Student: How does a small helical binder grip a surface where greasy side chains lie beside charged arginines?

The target is a bacterial NAD(P)-binding domain-containing protein: MKLLLLGATGATGQQVVGQALERGHHVTALVRTPEKISQGNERLTVMVGDVADEQEVAGAALGHDAVLSTLGSGKSLTSDIVGRAVDALIPAMHEAGVRRLIFLSAFGVGGTERQASPVQRFFYRTMLRKLYADKEQADRKLLASDLDVTLVYPVALTNRPLTGTYRVGDRFDFQGMPRISRADVAHFMLSELEHPAWSGRTAILTT

The starting minibinder has 75 residues: DDDFLSENLTIDSLEKEVKKKVSKKDLKQILSDIKAFKKVSKEAKKLGKDNGDPKEAKELIKYYLYEYKQMFLGN

Backbone model:
């Protein structure tokens, strides 16, 4: 498949690029800082652009089969970059004629907060409140759109190796601090792309 | 096993590193965030003890501190 990736320079994004190329996909990475992404694979195209610019995103999405996003929160606990990116992405994907989106967000956003431990919920209501509110609004807009969206809600991320053995669900009752590797998150995103099971839904990922 | 647990990162060590490495322009906001971290961490430790899992609170503090460092000082 021909894939547009947002957030390729981040740690999860690098896992998505590597695994997508190994699976034989073509990847276009839309980045602000092209020097941060390793080039030299003939199936990897690096484009420079702003994920919050509708026209640049539409131009990058044109002729692709799907969009994947591993966009992080940028460099601020009060960032609104995810919301601004989603505001550009929805009309850009319609303009490009691309409907399939696999969008990485976070467990604890919105109603999934109730599935977390009391200590984890305390962090969601304090340090993470503004950041997760931005993610929640962005996620709601995606689900209300005409796009074929899978929302991906991983628990705490690690850099452990790829295992391919993790749980996916819409309801858990966590009593601690569950983890999942960025490699396994990338594995799910590409598996969901190839064999859709969570279209229009929110998939919680954990070990 | 987890990268955030194996790093010798504390709130105090992060504060020292930030004072050395970031411009004065960014420093005010980052020090304010660190002050908020200290306050939230004290309450999180209490909640962990009250719920019979003080280890969870310590791991969460380390996790979020590690993630915060990566936002400003990491790659």
């Amino acid at each position: 498949m021909k894939l547009l990736l947002l957030g390729a320079t981040g740690a999860t994004g690098q896992q998505v690029v590597g695994q997508a190329l190994e699976r034989g996909h073509h990847v276009t990475a839309l980045v602000r800082t092209p020097e941060k992404i390793s080039q030299g694979n003939e199936r990897l195209t690096v484009m420079v652009g702003d994920v919050a610019d509708e026209q640049e995103v539409a131009g990058a999405a044109l002729g692709h089969d799907a969009v994947l996003s591993t966009l992080g929160s940028g460099k601020s606990l009060t960032s609104d970059i995810v919301g601004r990116a989603v505001d550009a992405l929805i009309p850009a994907m319609h303009e490009a004629g691309v409907r399939r989106l696999i969008f990485l967000s976070a467990f604890g956003v919105g109603g999934t907060e109730r599935q977390a431990s009391p200590v984890q919920r305390f962090f969601y209501r304090t340090m993470l409140r503004k950041l997760y509110a931005d993610k929640e609004q962005a996620d709601r807009k995606l689900l209300a759109s005409d796009l074929d969206v899978t929302l991906v809600y991983p628990v705490a991320l690690t850099n452990r190796p790829l295992t391919g053995t993790y749980r996916v669900g819409d309801r858990f009752d966590f009593q601690g601090m569950p983890r999942i590797s960025r490699a396994d998150v990338a594995h799910f995103m590409l598996s969901e792309l190839e064999h859709p099971a969570w279209s229009g839904r929110t998939a919680i990922l954990t070990t | 096993d987890d990268d955030f647990l194996s790093e010798n990162l504390t709130i105090d060590s992060l504060e020292k590193e930030v004072k050395k490495k970031v411009s004065k322009k960014d420093l005010k906001q980052i020090l304010s965030d660190i002050k908020a971290f200290k306050k939230v961490s004290k309450e999180a430790k209490k909640l962990g003890k009250d719920n019979g899992d003080p280890k969870e609170a310590k791991e969460l503090i380390k996790y979020y501190l590690y993630e915060y460092k990566q936002m400003f000082l990491g790659n």

Tutor: It has to cover the greasy parts while leaving polar groups a partner or access to water. All structures and outcomes here are computed, and none is confirmed by experiment.

Student: Round 1 makes Ala44Met and Tyr64Phe in the binder. What happens?

Tutor: Ala44, in helix 2, rests on target Phe122 and Phe123. Tyr64, in helix 3, hydrogen-bonds to target Gln120 and touches Phe123 and Leu128. Predicted binding is far weaker, and no reliable pose emerges. Crowding by methionine or loss of the hydroxyl could be responsible.

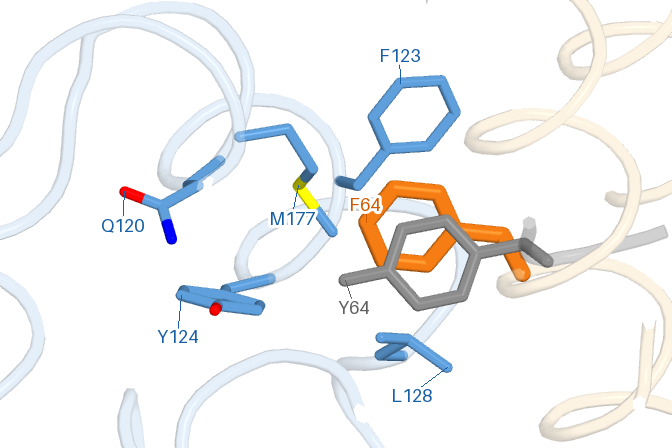
Tyr64Phe near target Gln120, Phe123 and Leu128, with the old side chain gray, the new orange and target residues blue. Each close-up shows one of several predicted models, with close polar atoms joined by dashes; only those that persist from model to model count as bonds in the text.

Student: What about Asp2Trp with Glu43Trp?

Tutor: The binder's loop residue Asp2 forms salt bridges with target Arg160 and Arg179, while Glu43 lies against target Phe122. The pair is predicted to weaken binding greatly, leaving the binder's placement uncertain. Lost charge pairing and added bulk are both plausible causes.

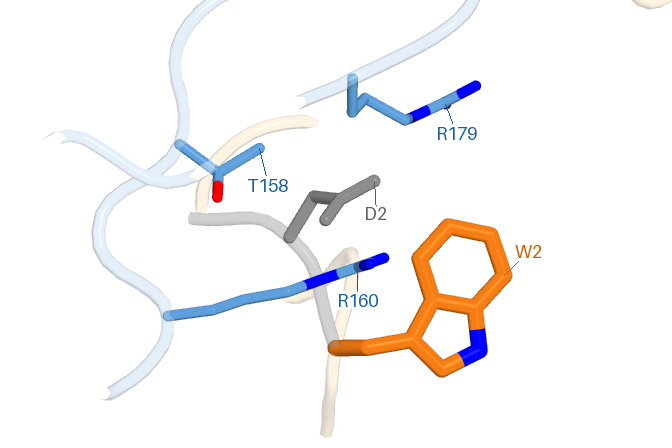
Asp2Trp, overlaid on the earlier pose, near target Arg160 and Arg179.

Student: And Val40Ala with Leu60Pro?

Tutor: Binder Val40 touches target Phe122 and Phe123; Leu60 nestles among target Val119, Gln120, Phe123 and Met177. Predicted binding is much weaker. The pose shifts, with Ala40 still on both rings but Pro60 reaching only Met177. Proline may distort helix 3.

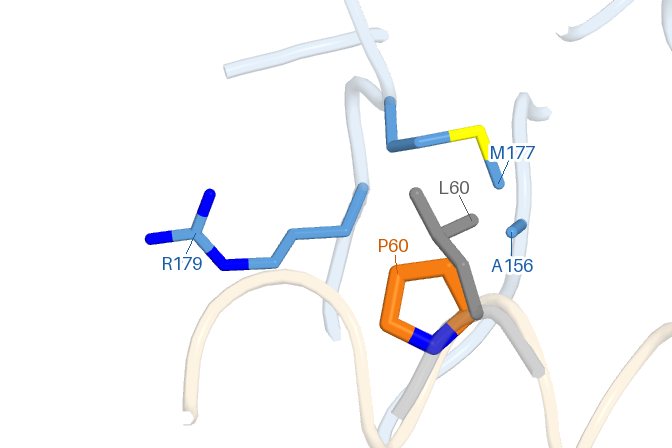
Leu60Pro near target Met177, with the old binder overlaid on the new pose.

Student: Round 4 combines Phe4Trp and Ala44Ile.

Tutor: Phe4, in the binder's opening loop, leans on target Met177, and Ala44 faces the target's phenylalanines. These replacements are predicted to weaken binding sharply. No dependable pose remains, perhaps because either larger side chain is hard to accommodate.

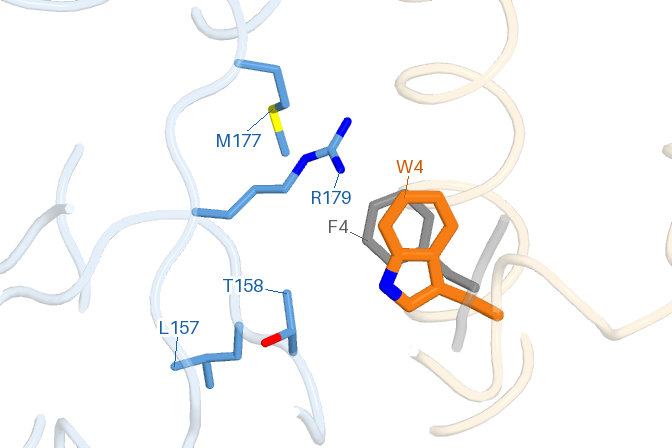
Phe4Trp near target Met177 and Arg179.

Student: How do Leu60Glu and Met71Gln fare?

Tutor: Binder Leu60 occupies that largely greasy patch, and Met71, late in helix 3, contacts target Lys75 and Ser76. Predicted binding is far weaker, without a trustworthy pose. Burying a charge at position 60 is probably costly, though Gln71 may contribute.

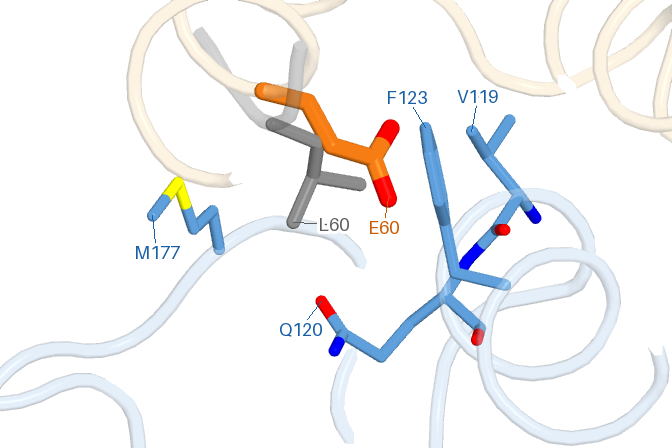
Leu60Glu, overlaid on the earlier pose, near target Val119, Phe123 and Met177.

Student: What if Asp2Trp comes with Ala44Asn?

Tutor: These alter the binder's contacts with the target's arginines and phenylalanines, respectively. Much weaker binding is predicted, with no settled placement. Tryptophan cannot form salt bridges, and asparagine may be too large or polar beside the rings.

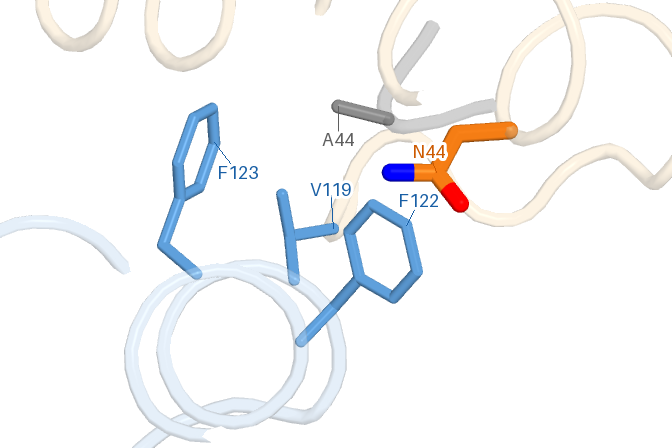
Ala44Asn, overlaid on the earlier pose, near target Phe122 and Phe123.

Student: Round 7 brings Ala44Lys and Met71Leu.

Tutor: Again Ala44 starts against the target's phenylalanines, and Met71 against its Lys75 and Ser76. Predicted binding is far weaker and the pose unresolved. Every replacement of binder Ala44 is larger, which suggests limited room, although none comes alone.

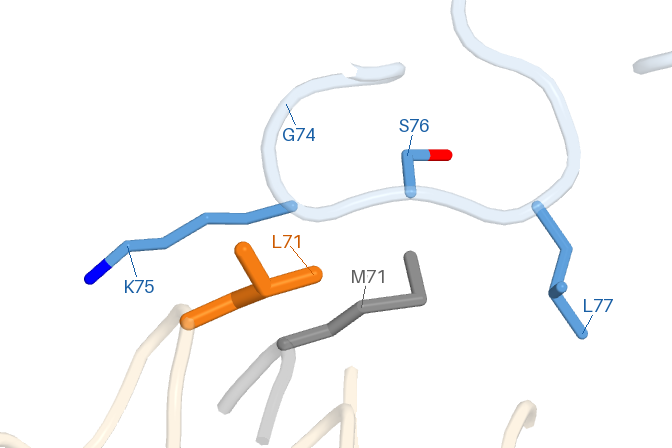
Met71Leu, overlaid on the earlier pose, near target Lys75 and Ser76.

Student: What do Leu5Ser and Phe72Tyr do?

Tutor: Leu5, in the binder's loop, grazes target Arg179; Phe72, in helix 3, rests on target Lys75. Predicted binding is about unchanged, so the starting design remains the running best. Ser5 makes no lasting contact, Tyr72 brushes target Lys75 and Leu77, and binder Tyr68 gains target Met127. Both replaced positions seem peripheral.

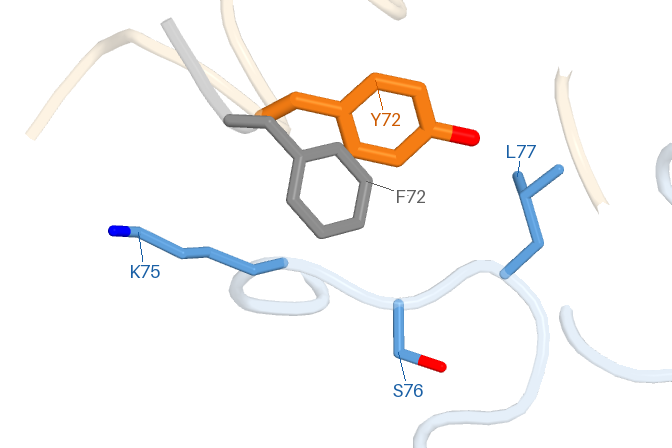
Phe72Tyr near target Lys75 and Leu77.

Student: And Glu59Lys with Glu67Lys?

Tutor: These helix 3 glutamates form salt bridges with target Arg179 and Arg182, respectively. Reversing both charges is predicted to weaken binding greatly. No reliable pose survives, plausibly because the lysines repel the arginines.

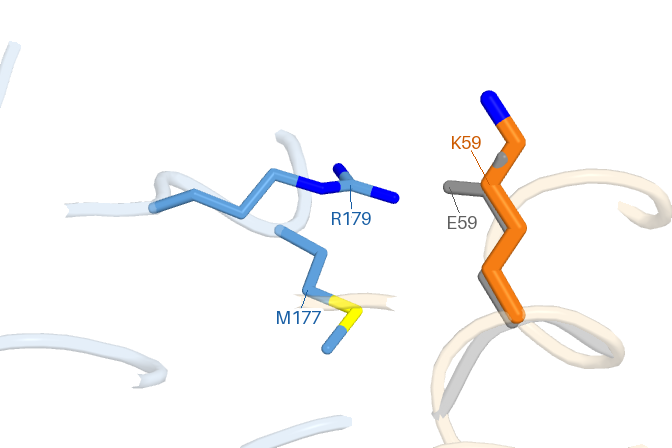
Glu59Lys, overlaid on the earlier pose, near target Met177 and Arg179.

Student: Round 10 pairs Glu59Leu with Phe72Tyr.

Tutor: Glu59 pairs with target Arg179, and Phe72 touches target Lys75. Predicted binding is stronger, and both replacements enter the running best. Leu59 lies against target Met177, while Tyr72 only skims the target. Binder Val40, Tyr68 and Met71 gain target Thr126, Met127 and Gly74, respectively. Since round 8 includes Phe72Tyr without benefit, leucine's nonpolar contact is the likelier explanation.

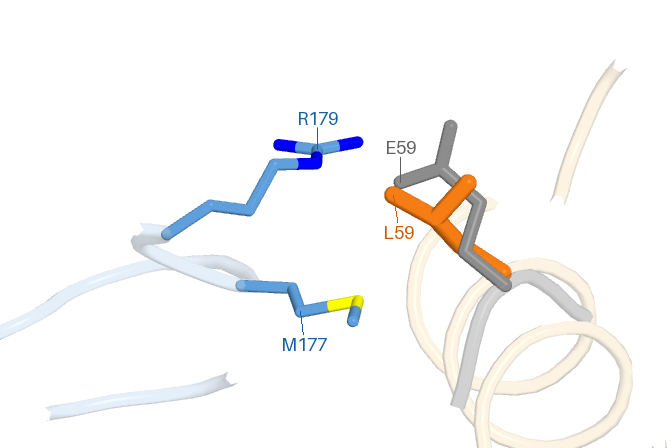
Glu59Leu near target Met177 and Arg179.

Student: From there, what about Leu59Asp and Tyr66Trp?

Tutor: Leu59 covers target Met177, and Tyr66, also in helix 3, grazes target Asn159. Predicted binding becomes much weaker. Asp59 forms a salt bridge with target Arg179, Trp66 makes only glancing contacts, and binder Tyr64 loses its hydrogen bond to target Gln120. The bridge may not repay what is lost.

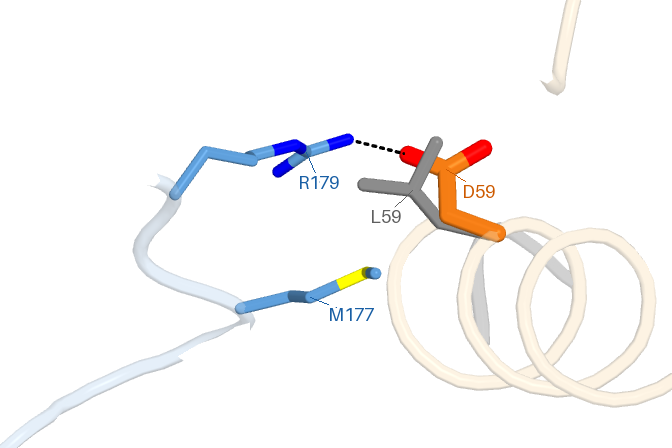
Leu59Asp near target Met177 and Arg179.

Student: How about Ser41Ala with Leu60Ala?

Tutor: Ser41, in helix 2, has no steady partner, whereas Leu60 meets target Val119, Gln120, Phe123 and Met177. Predicted binding is about the same, so neither is kept. Ala41 stays clear of the target and Ala60 retains only Phe123. Binder Tyr64 gains target Met127, but the contacts do not really explain this tolerance.

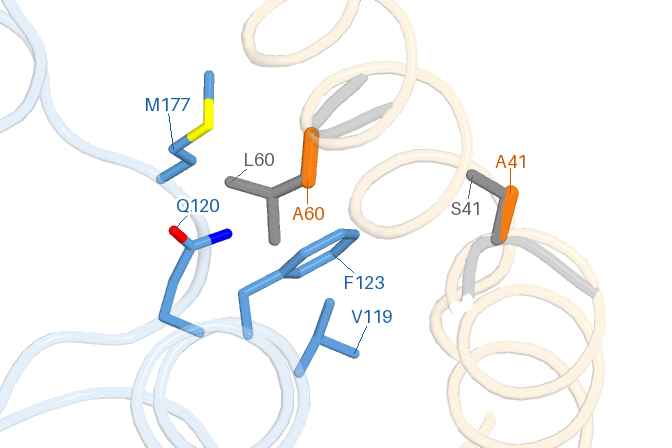
Leu60Ala and Ser41Ala, with target Val119, Phe123 and Met177.

Student: Round 13 makes Glu56Asp and Leu59Asp.

Tutor: Glu56, in helix 3, hydrogen-bonds to target Ser117 and touches Val119 and Gly176; Leu59 rests on target Met177. Together they are predicted to weaken binding severely once replaced. Both aspartates pair with target Arg179, and Asp56 bonds to the Met177 backbone, but the hydrogen bonds to target Ser117 and Gln120 disappear. The short acids may pull the helix out of alignment.

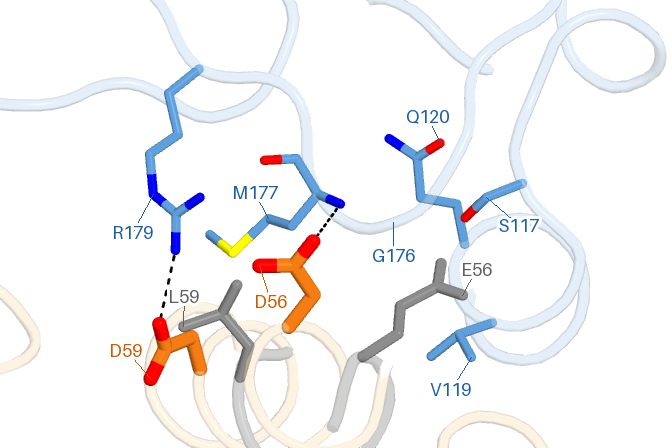
Glu56Asp and Leu59Asp near target Ser117, Met177 and Arg179.

Student: What follows from Tyr63Leu and Gly74Val?

Tutor: Tyr63, in helix 3, contacts target Ala156 and Met177 and hydrogen-bonds to the Leu157 backbone. The binder's own Gly74, in a loop, has no steady contact. Predicted binding is far weaker, with no convincing pose. Losing tyrosine's ring and hydroxyl could explain it, though valine may also strain the loop.

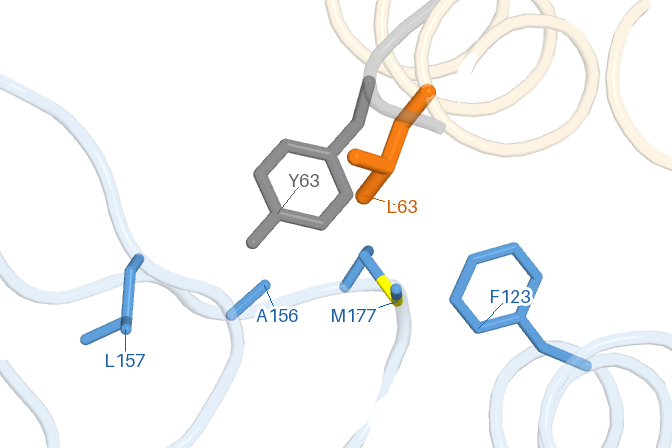
Tyr63Leu near target Ala156, Leu157 and Met177.

Student: And Asp2Glu with Tyr68Leu?

Tutor: Asp2 pairs with target Arg160 and Arg179; Tyr68, in helix 3, touches target Leu77 and Met127. These replacements are predicted to strengthen binding, and both join the running best. Glu2 keeps the Arg179 bridge and lies along target Thr158, Arg160 and Arg179. Leu68 holds Leu77, while binder Tyr64 picks up Met127. Glutamate's reach or leucine's smaller size might help, but their effects cannot be separated.

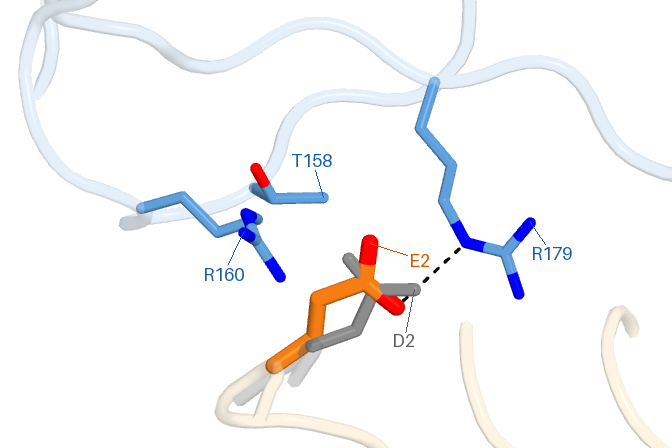
Asp2Glu near target Thr158, Arg160 and Arg179.

Student: Round 16 combines Glu56Asp and Tyr64Asn.

Tutor: Glu56 hydrogen-bonds to target Ser117; Tyr64 bonds to target Gln120 and covers Phe123, Met127 and Leu128. Predicted binding is much weaker. Asp56 merely grazes target Gly176, and Asn64 keeps only Phe123 and Met127. The shorter side chains probably cannot reach the former hydrogen-bond partners.

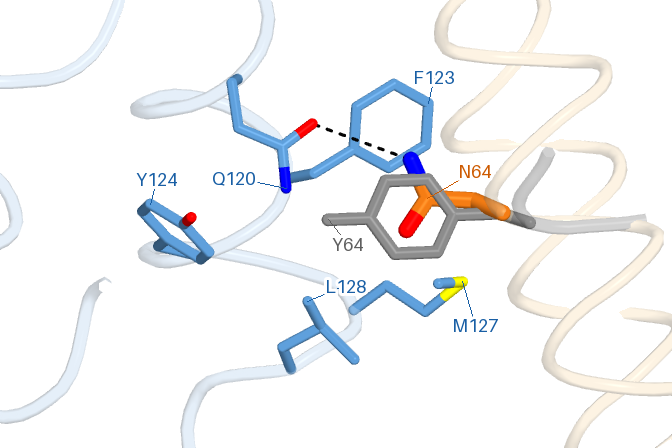
Tyr64Asn near target Gln120, Phe123 and Met127.

Student: Which design comes out best overall?

Tutor: The one from round 15, carrying Asp2Glu, Glu59Leu, Tyr68Leu and Phe72Tyr: DEDFLSENLTIDSLEKEVKKKVSKKDLKQILSDIKAFKKVSKEAKKLGKDNGDPKEAKLLIKYYLYELKQMYLGN

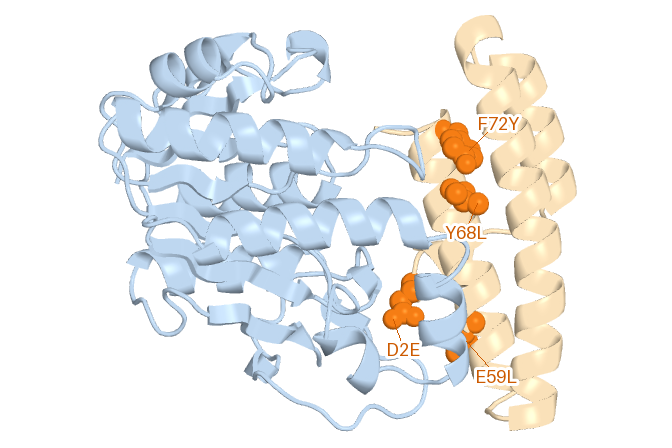
The final complex, target pale blue and binder pale orange, with side chains changed from the start as orange spheres.

Student: So what does this target want from a binder?

Tutor: The predictions favor a nonpolar face with well-placed polar groups, though paired replacements leave individual preferences tentative. On helix 2, Val40 and a small Ala44 meet target Phe122 and Phe123. On helix 3, leucines at 59 and 68 suit target Met177 and Leu77, and position 60 accepts leucine or alanine. Tyrosines at 63 and 64 supply both packing and hydrogen bonds, while glutamates at 2, 56 and 67 reach target Arg179, Ser117 and Arg182, respectively.

In the binder, the predictions argue against enlarging 44, tryptophan at 2, proline or glutamate at 60, aspartate at 56 or 59, lysines facing the target's arginines, and giving up Tyr63 or Tyr64.